# Fitting a minibinder to the sheet of an S-adenosylmethionine decarboxylase

A tyrosine stands out from a β-sheet in the S-adenosylmethionine decarboxylase proenzyme of an Armatimonadota bacterium, offering a ring to pack against and a hydroxyl for hydrogen bonds. This sheet was the target for a 90-residue helical minibinder.

Target sequence: MPTQSTTPINGKGVGRQLIMECWECNDKIYSREAIEEALREAVRRANATLLATYVHEFEPYGVSAVAVNAESHIFIHTWPEMGYIAFDAFTCGDHAIPEEAARVIKEVFQPRRVKTYELLRGHWP

Starting binder: DYIDEGLRSALSRLQELVAEMGPKPTYPQSRELFDILAELLILAAQAKARGGEISDPAREVIRYLEANMGRFDPDDQDGARQIIALLRAQ

Folding the sequences together gives this model.
């Protein structure tokens, strides 16, 4: 189920939601610290301004993290028992580079199988 | 107003989830609690960036989230119950 990253309704802006499924990741996906560090670097590389983060480590394992930026947000969800990361970057405007955030995730966690999708949001008449 | 509608939707999801939980959420429930709390944080940031009028209950939830970020535990009902109480007090 895709993460709730929404473009403002009533046609104010074009939003892009970049969704990336990563499989067969390395063991850093167990590490809350590695995930939090990757999230902060993803925000930086995406040319976004970080406002807040919310990171949680689940029992027995797995991490979810969100970076809330000025006009964007980035989610990382891990299921280490599956070697799997669900990544989602929603951006508005033309300054953010969500592809760079996705590249950080791939660089840190080194998935052997990746699928990427893009949705354009906020295009309703 | 979409912020108020988003907060109402999140409240409805939160109330349903809390009603189903035992003293401690199951693993899937904790994941859903994280998602709901993250949505609330995003809405709060949007409200601050937009400015303008939001309802008093929405303002109270936003203040609570800002004061308690980093302490929210989706493995615990206390934060969820506080948000529900803030939104229902109106």
């Amino acid at each position: 189920m895709p993460t709730q990253s929404t473009t403002p309704i009533n046609g104010k802006g074009v939003g892009r939601q970049l969704i990336m499924e990563c499989w067969e990741c390395n063991d850093k996906i167990y590490s809350r610290e590695a995930i939090e560090e990757a999230l902060r670097e993803a925000v930086r590389r995406a040319n976004a301004t970080l406002l807040a983060t919310y990171v949680h480590e689940f029992e027995p394992y797995g991490v979810s993290a969100v970076a809330v930026n000025a006009e964007s947000h980035i989610f990382i969800h891990t299921w280490p028992e599956m070697g799997y990361i669900a990544f989602d970057a929603f951006t508005c405007g033309d300054h953010a580079i969500p592809e760079e955030a996705a590249r950080v995730i791939k660089e840190v966690f080194q998935p052997r199988r990746v699928k990427t999708y893009e949705l354009l949001r906020g295009h309703w008449p | 107003d979409y912020i108020d509608e988003g907060l109402r939707s999140a409240l409805s999801r939160l109330q349903e989830l809390v009603a189903e939980m035992g003293p401690k959420p199951t693993y899937p429930q904790s994941r859903e609690l994280f998602d709901i709390l993250a949505e609330l944080l995003i809405l709060a940031a949007q409200a601050k960036a937009r400015g303008g009028e939001i309802s008093d209950p929405a303002r109270e939830v936003i203040r609570y989230l800002e004061a308690n970020m980093g302490r929210f535990d989706p493995d615990d009902q206390d934060g969820a119950r506080q948000i529900i109480a803030l939104l229902r007090a109106q």

In the starting model, binder helix 2 lay across the sheet. Its Phe34, Leu37 and Leu41 met that tyrosine, target Tyr54, while its Ala38 and Ile42 covered target Phe75. Binder Tyr27, Ser30 and Arg31 gathered around target Phe58, and helix 4 reached target His56.

All structures and outcomes here were computed, and none was confirmed by experiment. Each round mutated the working design, meaning the best binder up to that point.

## Round 1: Ser30 to Met, Leu41 to Phe, Met69 to Ser

The predicted binding verdict for these mutations was much worse. Binder Ser30 had rested against target Phe58 and Leu41 against target Tyr54, while Met69 in helix 3 had no consistent contact. The variant could not be placed reliably. Two larger side chains may have crowded helix 2, but no single mutation could be blamed.

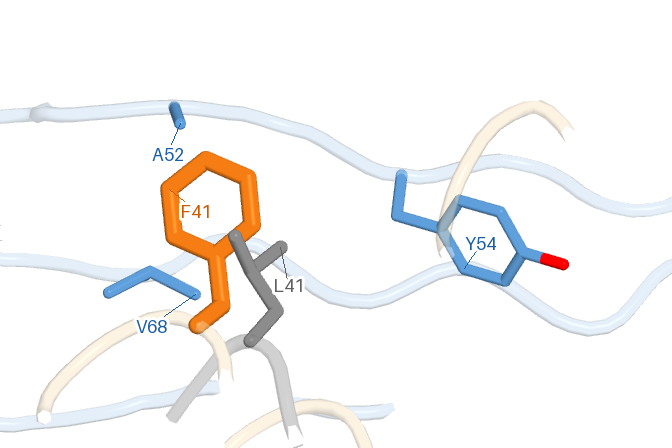
Leu41 to Phe, with the old side chain gray, the new one orange, and target Ala52, Tyr54 and Val68 blue. Only one of the repeated predictions is pictured each time, with dashes for its possible hydrogen bonds; the description keeps to bonds found in a majority of the models.

## Round 2: Asp75 to His, Gly79 to Ala

This variant was predicted to enhance affinity and became the working design. Neither new residue in helix 4 held a steady contact, and position 75 lost its hydrogen bond to target His56, which binder Pro74 also left. However, binder Asp73 gained a salt bridge to target Arg32, and binder Asp76 packed against and hydrogen-bonded to target Tyr54. Alanine favors helices more than glycine does and may have steadied this segment, though it was not tested alone.

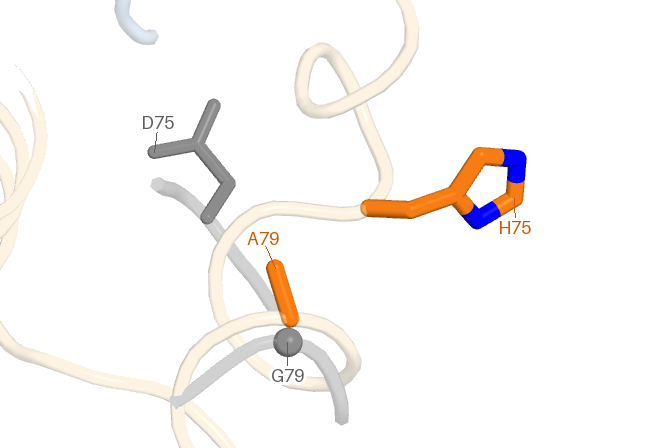
Asp75 to His and Gly79 to Ala, with the old binder laid onto the new pose.

## Round 3: Asp73 to Gln

With Gln73 installed, the design was expected to be an inferior binder. This loop position lost its salt bridge to target Arg32 without finding another partner, and binder Asp76 stopped packing against target His56. A neutral amide cannot pair charges with arginine, which probably explained the decline.

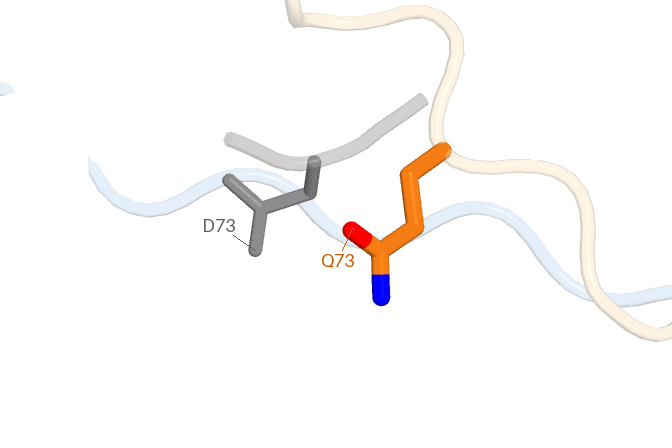
Asp73 to Gln, with the old binder superimposed on the new pose.

## Round 4: Arg63 to Asp

Against the working design, this variant was modelled to bind tighter, and it was carried forward. Position 63 in helix 3 had no stable target contact before or after. Elsewhere, binder Leu41 moved from target Tyr54 to Ala52 and Val68, and binder Ala79 settled against Tyr54. Binder Met69 and Phe72 left target Ala52 and Tyr54, respectively. The charge reversal may have shifted how the helices sat, but the contacts did not show how.

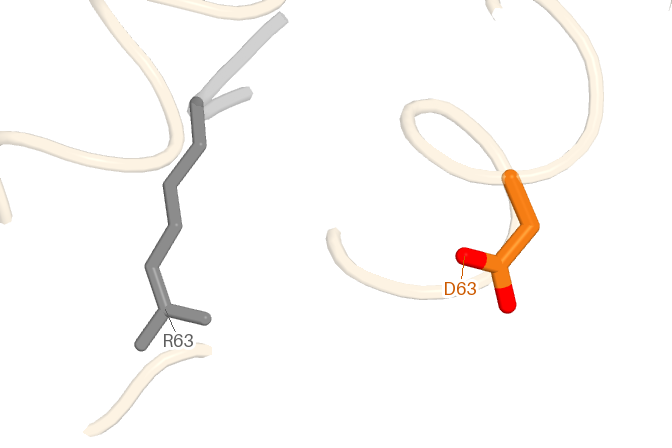
Arg63 to Asp, with the old binder overlaid on the new pose.

## Round 5: Glu5 to Asp, Ala45 to Val, His75 to Asp

Computed binding improved, and all three mutations were kept. Binder Ala45 had only grazed the sheet, whereas the larger Val45 packed against target Val68. Binder His75 had also made only glancing contact. The restored aspartate formed a salt bridge with target Arg32, lay against Val55 and His56, and hydrogen-bonded to the Glu57 backbone. Binder Asp76 lost its packing against target Tyr54, and position 5 in helix 1 stayed out of contact. Both the nonpolar contact and the charge pair plausibly helped, but their shares were not separated.

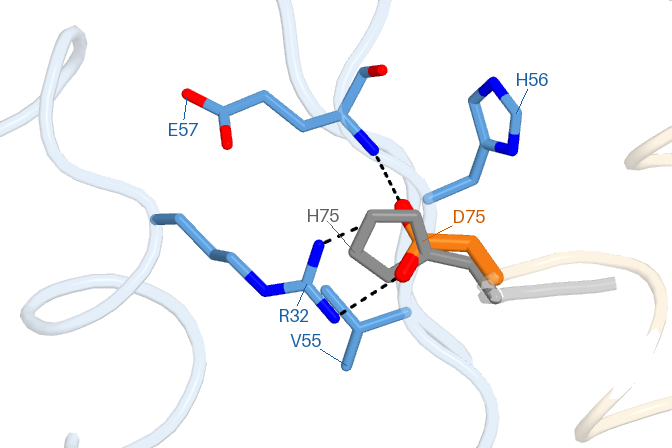
His75 to Asp beside target Arg32, Val55, His56 and Glu57.

## Round 6: Ala38 to Ile, Asp73 to Ser, Asp76 to Ser

This combination was predicted to lower affinity sharply. Binder Ile38 kept alanine's contacts with target Val66 and Phe75 and added Tyr54, but binder Arg31 lost target Thr78 and Trp79, and binder Phe34 lost target Ala65. Ser76 kept the hydrogen bond to target Tyr54 but not the one to His56, while position 73 remained peripheral. Bulk at 38 may have displaced helix 2, with the lost bond possibly adding to the cost.

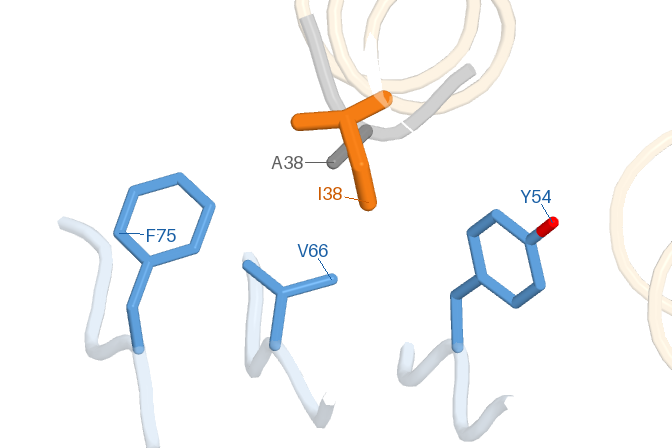
Ala38 to Ile among target Tyr54, Val66 and Phe75.

## Round 7: Phe34 to Leu, Leu41 to Val, Asp76 to Ala

With these mutations in place, the design was expected to be a far inferior binder. Binder Phe34 had spanned the sheet from target Tyr54 and His56 across Val66 to Phe75 and His77. Leu41 had covered target Ala52 and Val68, and Asp76 had hydrogen-bonded to target Tyr54 and His56. No dependable pose emerged, suggesting that shrinking all three removed too much of the interface.

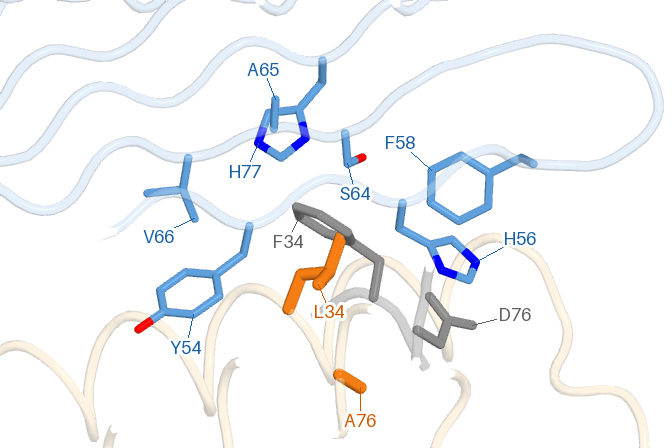
Phe34 to Leu and Asp76 to Ala, with target residues including Tyr54, His56, Val66 and His77.

## Round 8: Ala38 to Ile, Ala79 to Phe

Compared with the working design, this pair was modelled to bind much more weakly. Binder Ala38 had sat against target Val66 and Phe75, and Ala79 against target Tyr54. The new complex was too uncertain to interpret, although spaces that suited methyl groups may have been too tight for these replacements.

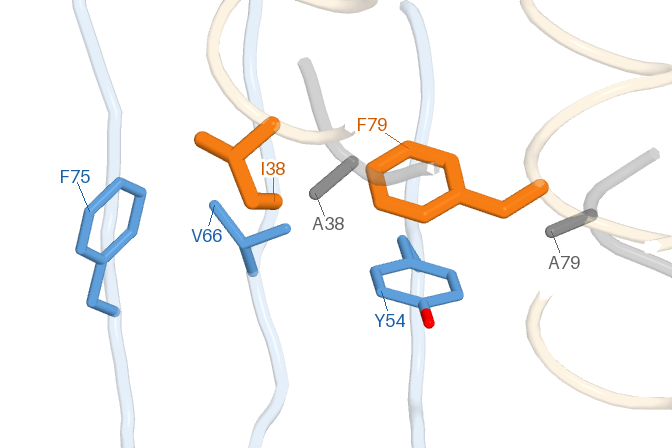
Ala38 to Ile and Ala79 to Phe near target Tyr54, Val66 and Phe75.

## Round 9: Leu37 to Trp, Asp76 to Arg, Ala79 to Val

Predicted binding worsened. All three positions still touched target Tyr54, and Arg76 hydrogen-bonded to target Tyr54 and His56 as aspartate had, while also packing against both. Binder Asp75 lost contact with target Val55. The contacts explained little, though extra bulk or a positive charge beside Asp75 could have unsettled helix 4.

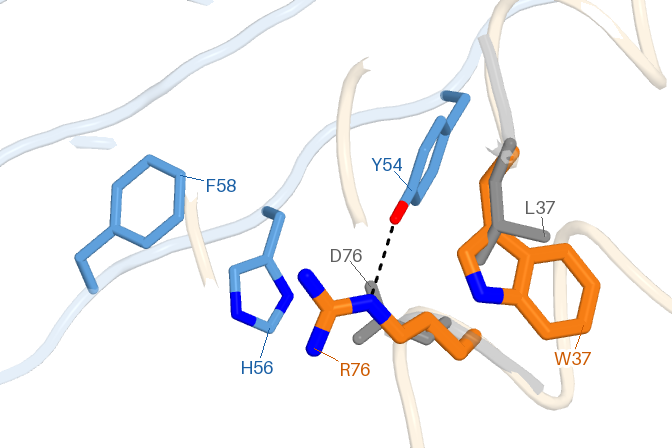
Asp76 to Arg and Leu37 to Trp with target Tyr54, His56 and Phe58.

## Round 10: Ala38 to Phe, Ala79 to Ile

This variant was computed to be strongly affinity-lowering. Binder Phe38 kept target Val66 but exchanged Phe75 for His73, and binder Phe34 and Ile42 lost target Phe75 too. Ile79 stayed on target Tyr54, while binder Asp75 left target Val55 and binder Asp73 gained a hydrogen bond to target His56. The new ring may have wedged its neighbors off the sheet, although Ile79 could also have contributed.

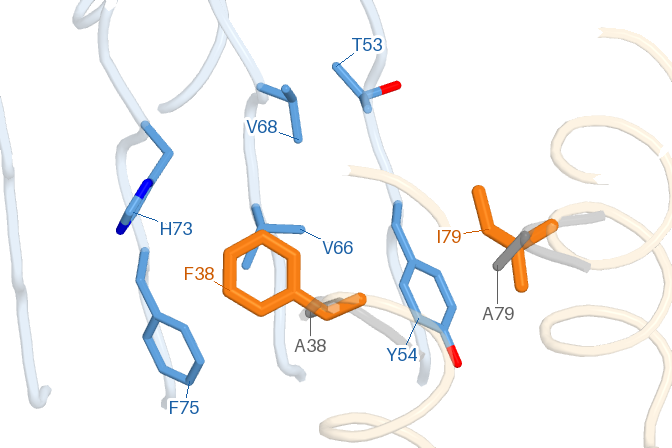
Ala38 to Phe and Ala79 to Ile, with target residues including Tyr54, Val66, His73 and Phe75.

## Round 11: Leu41 to Tyr, Ala79 to Leu

Carrying these mutations, the design was predicted to be a much poorer binder. Tyr41 kept target Ala52 and Val68 and also reached Tyr54, which position 79 still touched. Binder Asp75 gained a backbone hydrogen bond with Tyr54 but lost target Val55, and binder Asp73 bonded to target His56. Meanwhile, Tyr54 lost its packing with binder Leu37 and its hydrogen bond with binder Asp76. The larger residues seemed to displace the tyrosine's existing partners.

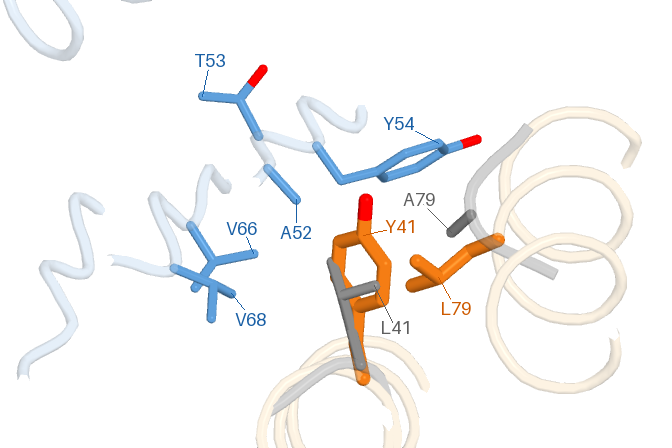
Leu41 to Tyr and Ala79 to Leu, with target residues including Ala52, Tyr54 and Val68.

## Round 12: Arg31 to Val, Ala38 to Asp, Asp75 to Asn

Relative to the working design, modelled binding was far weaker. Val31 retained target Phe58 but lost Trp79 and the Thr78 backbone. Asp38 touched target Val66 but no longer Phe75, and Asn75 kept only a hydrogen bond to target Arg32 in place of aspartate's network. Binder Phe34 lost target Val66 and His77, and binder Ile42 lost target Phe75. Placing a carboxylate on a nonpolar patch and removing a salt bridge were both likely costs.

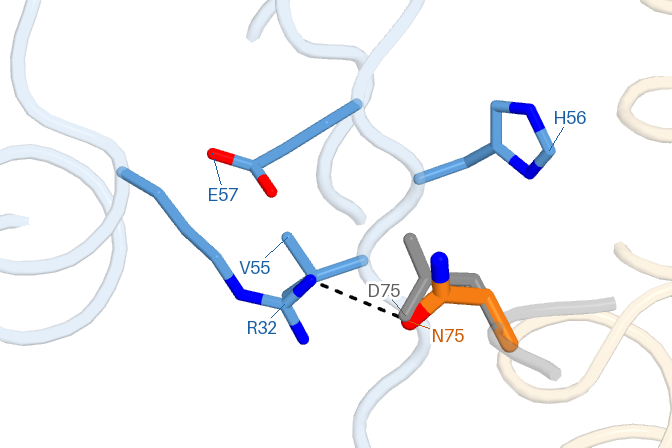
Asp75 to Asn beside target Arg32, Val55, His56 and Glu57.

## Round 13: Tyr27 to Glu, Val45 to Ala

Predicted binding held about steady, and the working design stayed unchanged. Glu27 gave up target Phe58 and only brushed Glu59, while Ala45 barely reached target Val68. Binder Arg31 lost its bond to target Thr78, and binder Ala38 left target Val66. These outer positions of helix 2 appeared tolerant, which cast doubt on Val45 as the main source of the gain in round 5.

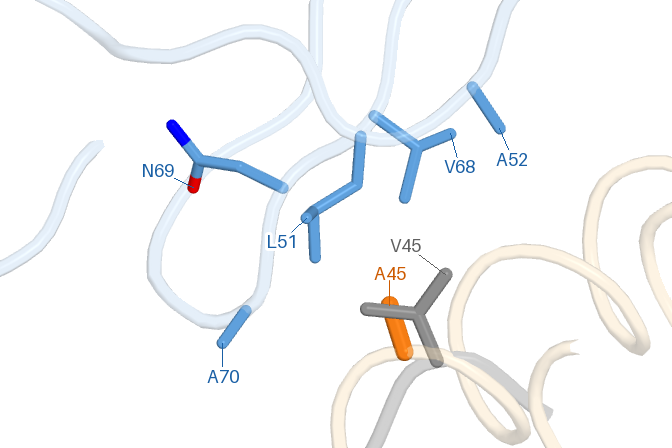
Val45 to Ala, with target residues including Leu51, Val68 and Asn69.

## Round 14: Arg31 to Lys

This mutation was computed to roughly preserve affinity and was not adopted. Lysine still lay against target Phe58 but lost Trp79 and the hydrogen bond to the Thr78 backbone. Those contacts therefore seemed dispensable, at least while a long, positive side chain remained.

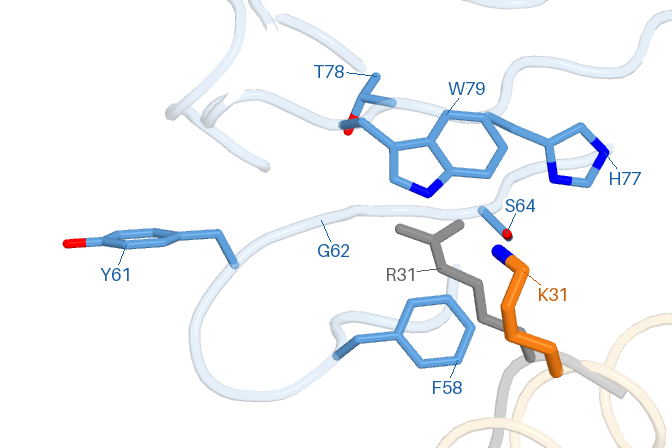
Arg31 to Lys, with target residues including Phe58, Thr78 and Trp79.

## Round 15: Asp35 to Thr, Ile42 to Leu, Ala79 to Ile

With these three installed, the expected result was a far weaker binder. Thr35 lost a marginal contact with target His77, while Leu42 kept target Val68, His73 and Phe75, and Ile79 kept target Tyr54. Binder Ala38 left target Val66, binder Asp75 left target Val55, and binder Gln82 lost its hydrogen bond to the target Thr53 backbone. The Val55 contact had also vanished in rounds 9 to 11, suggesting that bulk at 79 shifted helix 4.

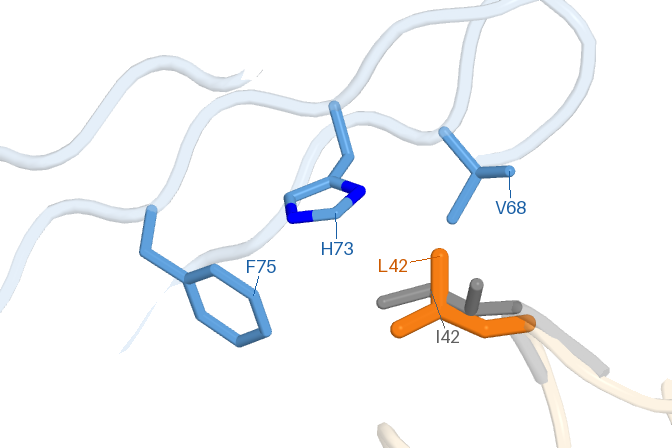
Ile42 to Leu against target Val68, His73 and Phe75.

## Round 16: Asp35 to Glu, Asp76 to His

This variant and the working design were predicted to bind about equally, so neither mutation was kept. The longer Glu35 hydrogen-bonded to target His77. His76 kept the bond to target Tyr54 and packed against His56 instead of bonding to it. Binder Asp75 switched its hydrogen bond from target Glu57 to His56, and binder Phe34 gained target Val55. Gains and losses may have balanced.

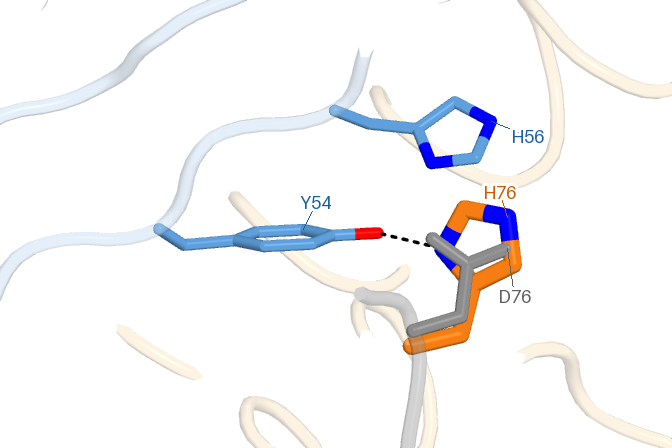
Asp76 to His beside target Tyr54 and His56.

## The resulting design and what the target wants

The best design came from round 5, with a confidently modelled interface and far better predicted binding than the start. It carried Glu5 to Asp, Ala45 to Val, Arg63 to Asp and Gly79 to Ala, with Asp75 restored.

Final binder: DYIDDGLRSALSRLQELVAEMGPKPTYPQSRELFDILAELLILAVQAKARGGEISDPAREVIDYLEANMGRFDPDDQDAARQIIALLRAQ

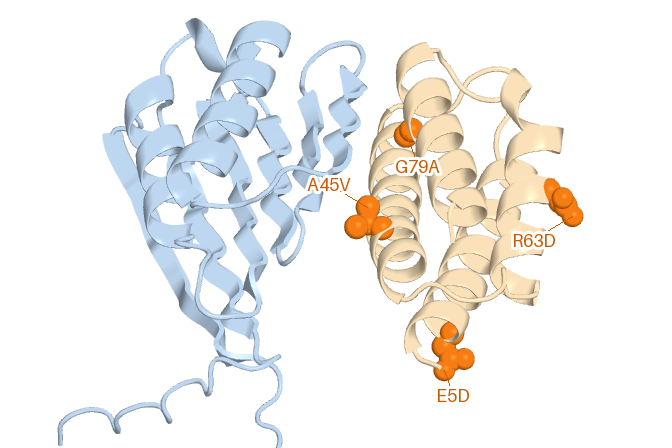
The final complex, with the target pale blue, the binder pale orange and side chains that differ from the start as orange spheres.

The predictions favored a nonpolar face on binder helix 2: aromatic Phe34 across the middle of the sheet, Leu37 on target Tyr54, Leu41 on target Ala52 and Val68, and Ile42 on target Val68, His73 and Phe75. Beside it, they favored an acid within reach of target Arg32, supplied by binder Asp73 and later Asp75, and a hydrogen-bonding side chain at 76 that reached target Tyr54 and His56. Binder positions 27 and 45 appeared more forgiving, 31 accepted lysine, and Asp63 helped without direct contact.

They also favored alanine at binder positions 38 and 79. Every variant with something larger at either site fared worse, as did those replacing Phe34 or Leu41, although each carried other mutations too. On that evidence, the changes to avoid were bulk or charge at 38, crowding around target Tyr54, trimming the central nonpolar residues, and neutralizing the acid paired with target Arg32.